# Fitting a minibinder to the helix and strands of a STAS/SEC14 domain-containing protein

The surface this binder covers belongs to a STAS/SEC14 domain-containing protein. It takes in a helix with exposed hydrophobic and acidic side chains, a neighbouring beta strand, and a stretch near the C terminus. The binder has 63 residues and meets it with two helices and a short strand.

Target sequence: MTTAYLVEIKDWGLHVRLQGSLSIDQRDDVARQVEVQCANLGNRGTPWSSLIEFDRFEIADFRPEIVVALMKLARRCGQLRCAVVMTDWHWASVMADAMIAADINDQARIFVQAAGDAADALEEDPAGGMPTDRLARMDSAMAWVLHGGVVPMVSKAA

Starting binder: DELEELLEEFEEKYEKLRKKAKEGKFDEEIREEFRKLFRTSFKKMEKKAKDEDDVVVYFDFLP

A model of the two together, with the target as the first chain:
């Protein structure tokens, strides 16, 4: 599976997309980029939100303390809401643990999305990284990011 | 539907813990109860989930 990652700023805040198996160097690069962009967003002086997408995510040396530190940093820099979209229930559990440890559980939500469209995620942007916005098209996750929407705790797509 | 039943069971347990957290402190004991709930429930859901199911699960802890 193709590994790709992207960290970018949107009008509403921070958008991170992680696909596939990240090496230690890629993990560290993502962490550095997130750290830089949180600082940039903090300099705006207004609240912002995050959308973090994990698509069939794996990592050779998972360090929960890195994730926890980044979550705490984001809150210090003005993060208002955080939506995390996962394709794997195991990693959803790991992220829930991190959110509790970082004390951002009051602003964070986890959305588990089946990997049924994984082929589309890989095809559209092999040279430029992850396909822009495809994995972030879950309506509920974007509603949380933009508006703090209220959705059922659990729902299935019709 | 086995996944639907697991999700309903999870929601019931989650709301019980959420009420307990609202009435007291969001201390380490309560945090560990939430961690345990997520680990066990999500593991069961992983075993029952099908590739084409589109499931939205979220949680909102109050201190």
């Amino acid at each position: 599976m193709t590994t790709a990652y992207l960290v970018e700023i949107k009008d509403w805040g921070l958008h991170v997309r992680l696909q596939g198996s990240l090496s230690i160097d890629q993990r560290d690069d993502v962490a550095r980029q997130v750290e830089v962009q949180c600082a940039n967003l903090g300099n705006r002086g207004t609240p912002w939100s995050s959308l973090i997408e994990f698509d069939r995510f794996e990592i050779a040396d998972f360090r929960p303390e890195i994730v926890v530190a980044l979550m705490k940093l984001a809150r210090r820099c003005g993060q208002l809401r955080c939506a995390v979209v996962m394709t794997d229930w195991h990693w959803a559990s790991v992220m829930a643990d991190a959110m509790i440890a970082a004390d951002i559980n009051d602003q964070a939500r986890i959305f588990v999305q089946a990997a049924g469209d994984a082929a589309d995620a890989l095809e559209e942007d092999p040279a430029g990284g992850m396909p822009t916005d495809r994995l972030a098209r879950m309506d509920s996750a974007m509603a949380w990011v933009l508006h703090g929407g209220v959705v059922p705790m659990v729902s299935k797509a019709a | 539907d086995e996944l639907e039943e697991l999700l309903e069971e999870f929601e019931e347990k989650y709301e019980k813990l959420r009420k307990k957290a609202k009435e007291g402190k969001f201390d380490e004991e309560i945090r560990e109860e939430f961690r345990k709930l997520f680990r066990t429930s999500f593991k069961k859901m992983e075993k029952k989930a099908k590739d084409e199911d589109d499931v939205v699960v979220y949680f909102d802890f109050l201190p």

All structures and outcomes here are computed predictions, and none comes from an experiment. Each mutant is compared with the parent sequence, meaning the best design up to that point.

## The end of the target helix around Ile100

The binder with Phe61Met is predicted to bind more avidly than the parent sequence. Phe61, in the loop after the binder's strand, rests on target Ile100 and Asn105. Methionine keeps Asn105 and trades Ile100 for target Met99, so a flexible chain may fit here more easily than a rigid ring. Binder Leu62 also gains target Asp106, while binder Asp54 and Phe59 lose their packing against target Ala157 and Met99, respectively. Met61 is carried forward.

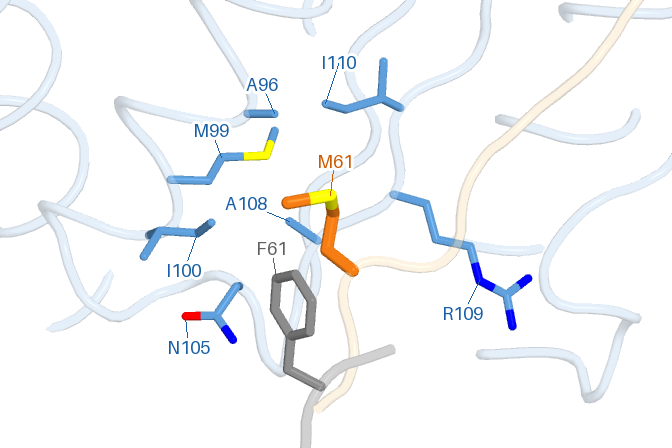
Phe61Met is shown with the old side chain in gray, the new one in orange, and target residues including Met99, Ile100 and Asn105 in blue. Dashes in these pictures mark polar contacts in a single prediction; a bond that most other predictions lack is treated as absent in the text.

Once Arg35Trp is introduced, the design is expected to be a far weaker binder. Arg35, on the binder's second helix, lies against target Ile100. The mutant cannot be placed reliably on the target, so there are no new contacts to read. One possibility is that the broad indole is too bulky for this spot. Arg35 stays.

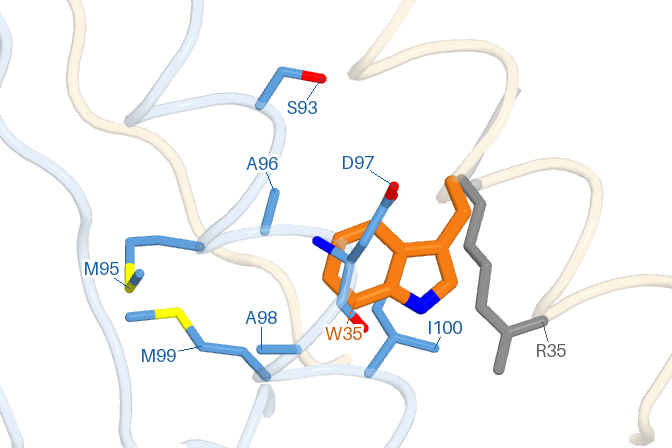
Arg35Trp is shown beside target Ala96, Asp97 and Ile100.

Arg31Lys seems to help predicted binding. At this second-helix position, both side chains lean on target Ile100 and form a salt bridge with target Asp103. A hydrocarbon stem with a positive tip suits that pair of neighbours, but the contacts don't explain why lysine does better. Lys31 joins the parent sequence.

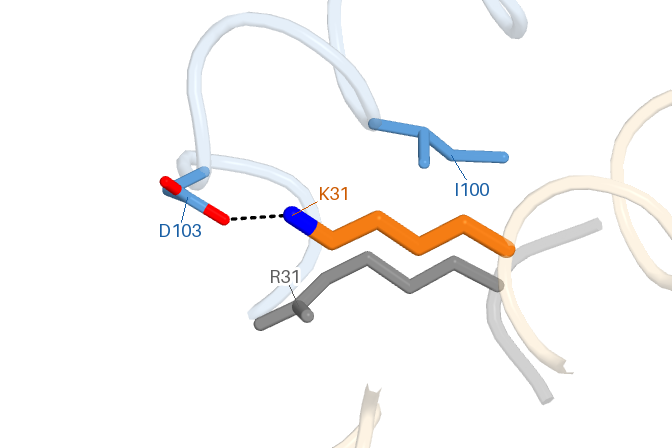
Arg31Lys is shown with target Ile100 and Asp103.

## The binder's strand and the target's C-terminal stretch

All told, the Val57Ile mutant is computed to bind more weakly. Val57, in the binder's strand, sits against target Trp89. Isoleucine keeps that contact and adds target Val154, and binder Leu7 picks up target Lys156. The added contacts don't account for the decline, though the extra methyl group might crowd the strand. Valine is retained.

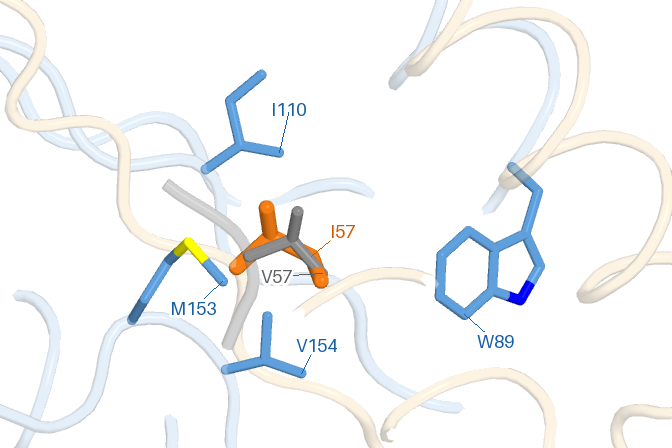
Val57Ile is shown among target Trp89, Ile110, Met153 and Val154.

The next mutant combines Asp1Ile and Phe34Tyr, and the predicted result is a large impairment. The binder's N-terminal Asp1 forms a salt bridge with target Lys156, whereas isoleucine finds no lasting partner. Position 34, on the second helix, only grazes target Ile100 with either ring. The salt bridge from binder Arg39 to target Asp97 also disappears. Lost charge pairing is a plausible cause, but the two changes can't be separated, and both are dropped.

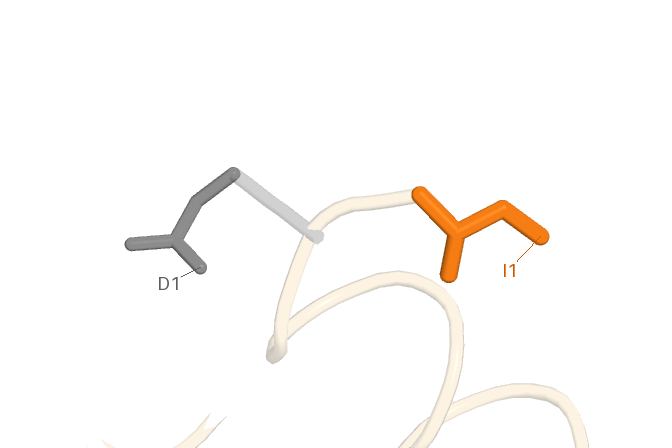
Asp1Ile is shown with no target residue near enough to draw.

With Val55Pro, the model says the binder should bind much less avidly. Val55, in the loop leading into the strand, contacts target Lys156. Proline merely brushes target Val112, Gln113 and Ser155, and a new salt bridge from binder Glu4 to target Lys156 does not make up the difference. Proline restricts the backbone and lacks an amide hydrogen, which probably suits the entrance to a strand poorly. The change is discarded.

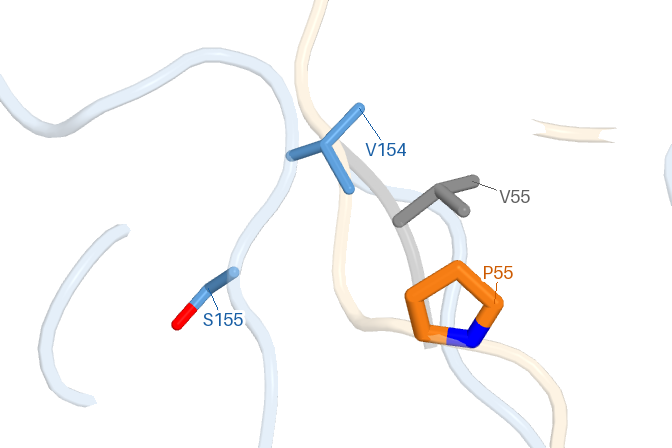
Val55Pro is shown near target Val154 and Ser155.

Once Asp54Asn, Val55Tyr and Tyr58Val are introduced together, the design becomes a tighter binder in the prediction. In the loop, Asn54 gives up the backbone hydrogen bond that Asp54 makes to target Ala157. Tyr55 leaves target Lys156 to lie against target Trp89, Val112, Gln113 and Ala114, with a hydrogen bond to Trp89 and backbone pairing to Ala114. Tyrosine offers both a broad face and a polar group, which fits this mixed patch.

In the strand, Tyr58 contacts target Arg109 and the run from Val151 to Met153, pairing its backbone with Met153. Val58 instead rests on target Phe111 and pairs with target Ser155, suggesting that the strand register slips by two residues. Binder Val56 gains target Gln113, and binder Leu7 and Glu52 reach target Lys156, the latter through a salt bridge. No single change can claim the credit, and all three are kept.

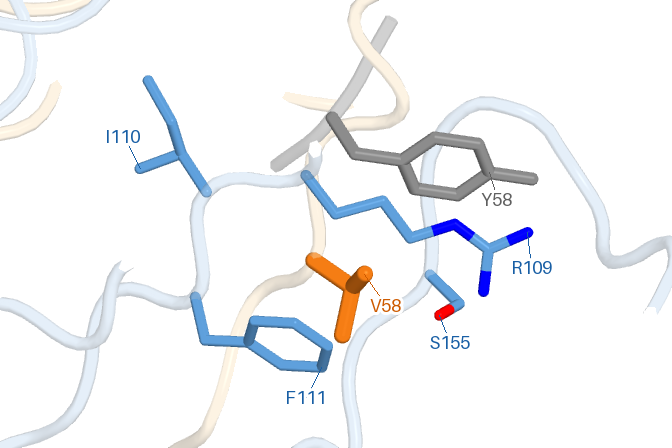
Tyr58Val is shown with target Arg109, Ile110, Phe111 and Ser155.

Glu52Gly appears to hurt modelled binding. Glycine removes this loop's salt bridge to target Lys156 and makes no stable contact of its own. Binder Leu7, Ala49 and Val56 lose target Lys156, Trp89 and Gln113, respectively, although binder Met61 gains target Ile100. Both the missing charge and a floppier loop could contribute. Glu52 remains.

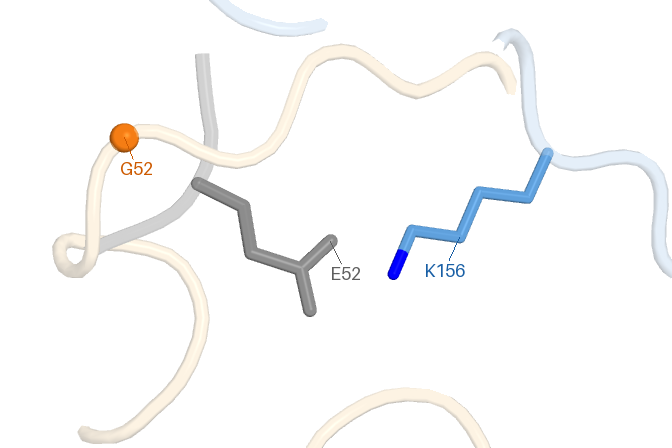
Glu52Gly is shown next to target Lys156.

## The face from Trp89 to Asn105, and the binder's first helix

Taken together, Arg39Asn, Ala49Phe and Met61Tyr give a mutant predicted to bind far more weakly. On the parent's second helix, Arg39 pairs with target Asp97 and Ala49 touches target Trp89. Binder Met61 now nestles among target Ala96, Met99, Asn105, Ala108 and Ile110, with backbone hydrogen bonds to Asn105 and Ala108. No trustworthy arrangement emerges for the mutant. Removing a charge while putting rings into snug sites could explain that, but the culprit is unknown. None of the changes is kept.

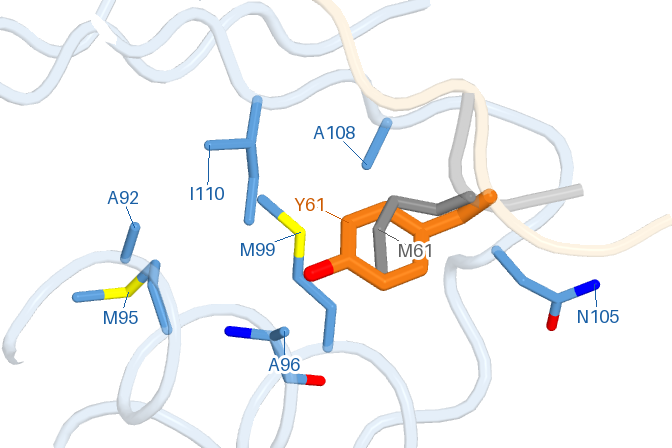
Met61Tyr is shown among target Ala96, Met99, Asn105, Ala108 and Ile110.

The binder is changed by Leu3Glu, and a steep drop in computed binding follows. Leu3, on the first helix, only skims target Trp89 and Lys156, and glutamate holds no steady contact here. Binder Ala49 loses its packing against target Trp89, binder Tyr55 its hydrogen bond to the same residue, and binder Glu52 its salt bridge to target Lys156. The leucine may therefore support the surrounding structure more than its light contacts suggest. It stays in place.

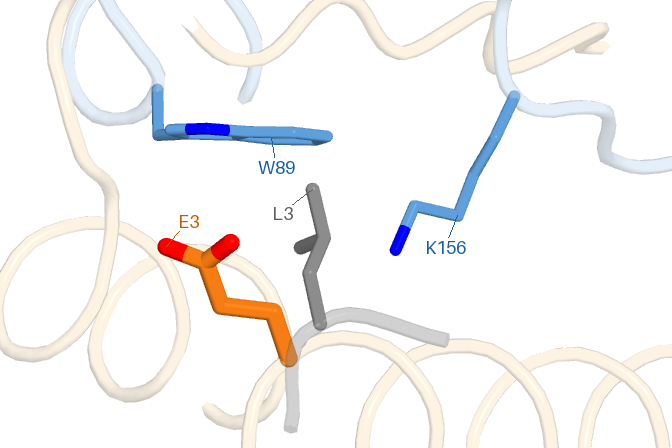
Leu3Glu is shown near target Trp89 and Lys156.

The binder with Arg35Ile is expected to bind about as avidly as the parent sequence. Both side chains lie against target Asp97 and Ile100. This suggests that position 35 mainly supplies aliphatic packing and can do without its charge, consistent with size or shape being tryptophan's problem. The parent keeps arginine.

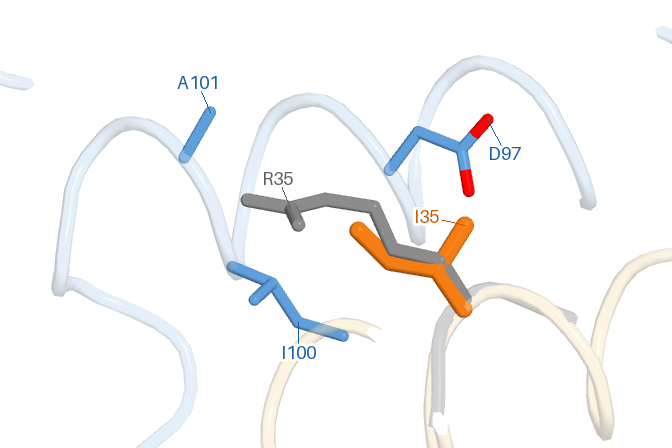
Arg35Ile is shown beside target Asp97, Ile100 and Ala101.

Once Leu3Glu and Tyr14Glu are introduced as a pair, the design is modelled as a weaker binder. This time Glu3 forms a salt bridge with target Lys156, while Glu14, further along the first helix, touches target Met153 as tyrosine does. Binder Asp53 also pairs with target Lys156, and binder Asn54 gains a backbone bond to target Ala157. However, binder Leu7 and Glu52 lose that lysine, and binder Ala49 again loses target Trp89. The decline is smaller than with Leu3Glu alone, but the new charge pairs apparently don't replace what is lost. Neither change is adopted.

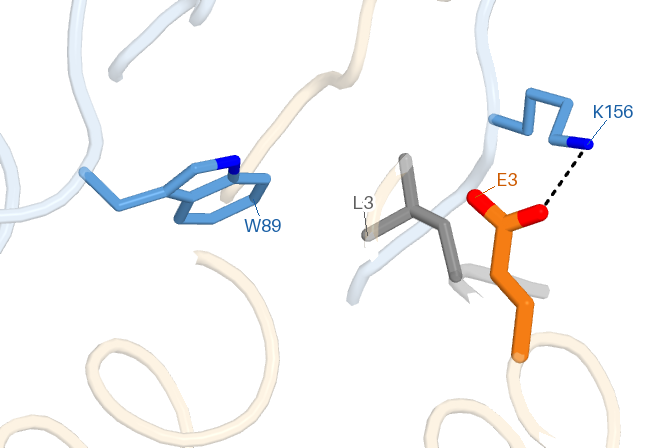
Leu3Glu, from the double mutant, is shown with target Trp89 and Lys156.

## The paired strands and their flanks

Phe59Tyr looks very damaging to predicted binding. Phe59, in the binder's strand, sits among target Trp89, Val112 and Val154 and pairs its backbone with target Ile110. The tyrosine mutant has no dependable docked position. Since the only addition is a hydroxyl, the likely reading is that this hydrophobic site lacks the room or a hydrogen-bond partner for it. Phe59 is retained.

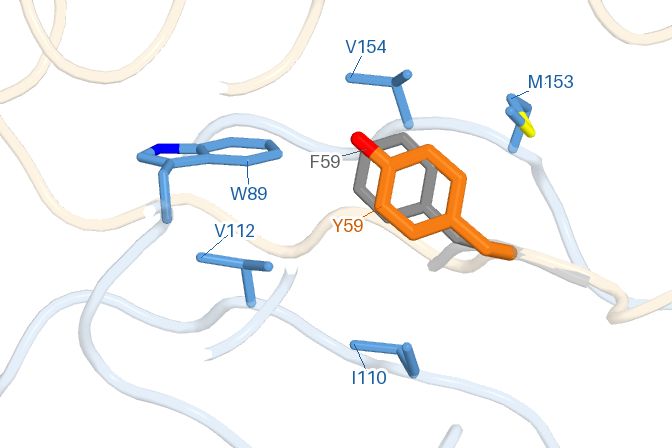
Phe59Tyr is shown among target Trp89, Ile110, Val112 and Val154.

On balance, the Glu15Leu mutant is predicted to bind much like the parent sequence. Glu15, on the first helix, just reaches target Met153, and leucine packs against it more fully. Meanwhile binder Asp60 loses its salt bridge to target Arg109, so a hydrophobic gain may be cancelled by a loss elsewhere. The change is not carried forward.

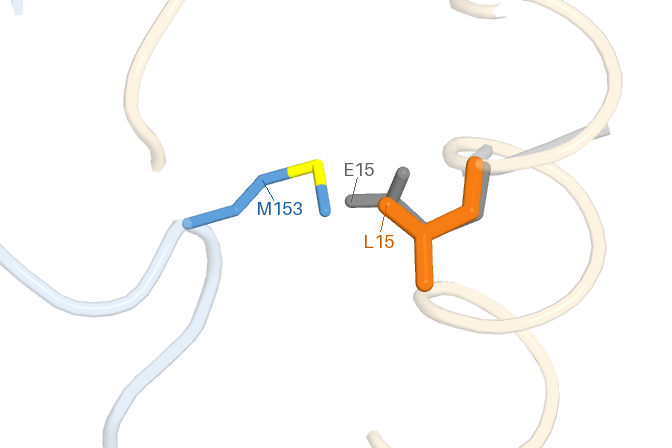
Glu15Leu is shown next to target Met153.

The binder is changed by Glu4Asp and Val56Leu, and the computed effect is enhanced binding. On the first helix, Glu4 hardly meets target Lys156, whereas the shorter Asp4 lies against it and forms a salt bridge. In the strand, Leu56 preserves valine's contact with target Gln113 and its backbone bond to target Ala157, and also extends to target Phe111. The charge pair, the added hydrophobic contact or both could be responsible. Both changes enter the parent sequence.

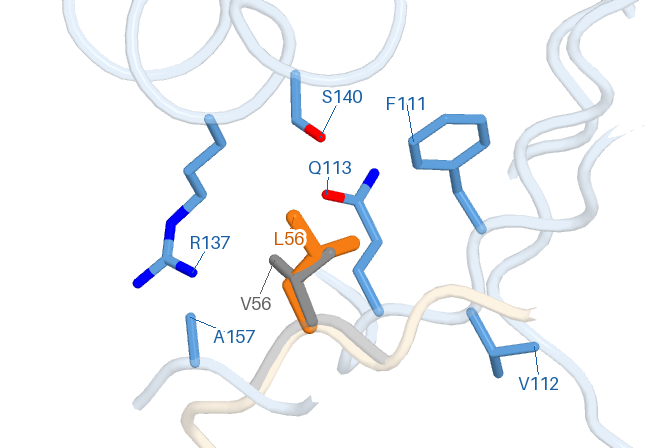
Val56Leu is shown with target Phe111, Gln113 and Ala157.

## The binder's second helix against the target helix

The binder with Phe34Leu, Phe38Ser and Ala49Leu is predicted to bind far less avidly than the parent sequence. Leu34 makes fuller contact with target Ile100 than phenylalanine does. But Phe38 covers target Ala96 and Ile100, while serine only grazes Ala96, and Leu49 touches target Trp89 less than alanine does. Contacts shift elsewhere too: binder Phe42 gains target Ala96, for instance, and binder Asp4 loses its salt bridge to target Lys156. Uncovering the hydrophobic patch under Phe38 is a reasonable suspect, though no mutant isolates it. The set is rejected.

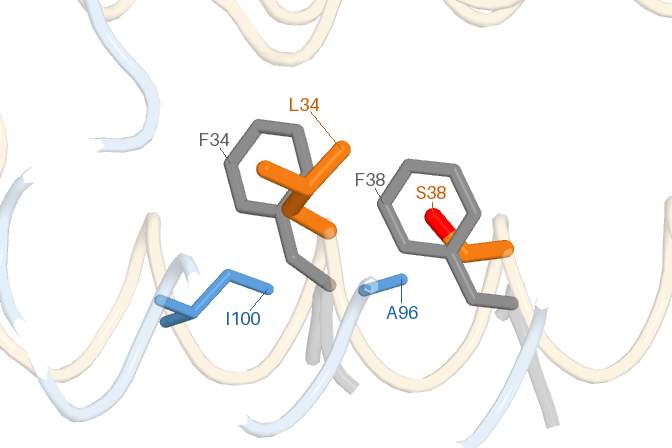
Phe38Ser and Phe34Leu are shown with target Ala96 and Ile100.

Once Met45Phe is introduced, the design is expected to be a weaker binder. Either side chain at this second-helix position rests on target Trp89. Binder Leu7 gains target Val154, and binder Arg18 loses target Met153. These contacts offer no clear explanation, although methionine may mould to the indole better than a stiff ring. Met45 stays.

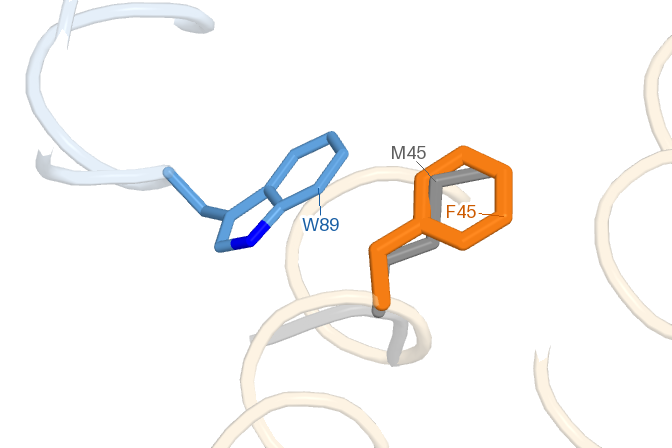
Met45Phe is shown against target Trp89.

## The whole interface

The best design carries Glu4Asp, Arg31Lys, Asp54Asn, Val55Tyr, Val56Leu, Tyr58Val and Phe61Met. It is predicted to bind far better than the starting binder, and its interface is modelled with confidence.

Final binder: DELDELLEEFEEKYEKLRKKAKEGKFDEEIKEEFRKLFRTSFKKMEKKAKDEDNYLVVFDMLP

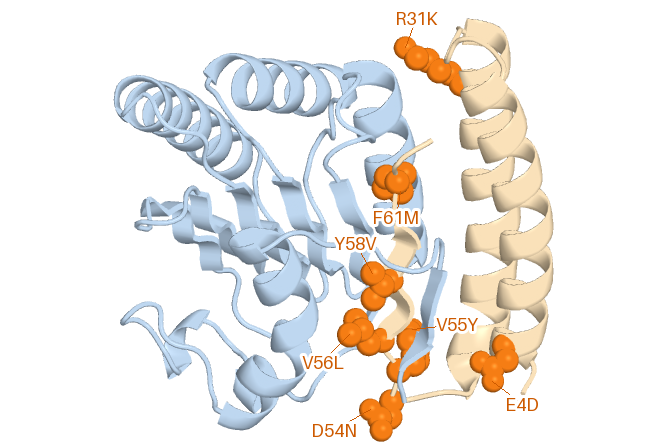
The final complex is shown with the target in pale blue, the binder in pale orange, and side chains that differ from the start as orange spheres.

The predictions favor a binder strand that pairs its backbone on both sides, with target Ala108 to Ala114 along one edge and target Met153 to Ala157 along the other. The preferred binder side chains are largely hydrophobic: valine at 57, phenylalanine at 59 and flexible methionine at 61, along with Tyr55, Leu56 and Val58, whose support comes only from combined changes.

Against the target helix, the favored binder covers target Trp89, Ala96 and Ile100 with its own Phe38, Phe42, Met45 and small Ala49. Binder Lys31 and Arg39 supply positive charges for target Asp103 and Asp97, while position 35 accepts arginine or isoleucine. Near target Lys156, the predictions favor acidic residues at binder positions 1, 4 and 52, with leucine kept at 3.

The single changes they argue against are glutamate at 3, tryptophan at 35, phenylalanine at 45, glycine at 52, proline at 55, isoleucine at 57 and tyrosine at 59. Extra bulk or an extra contact does not by itself improve predicted binding on this surface.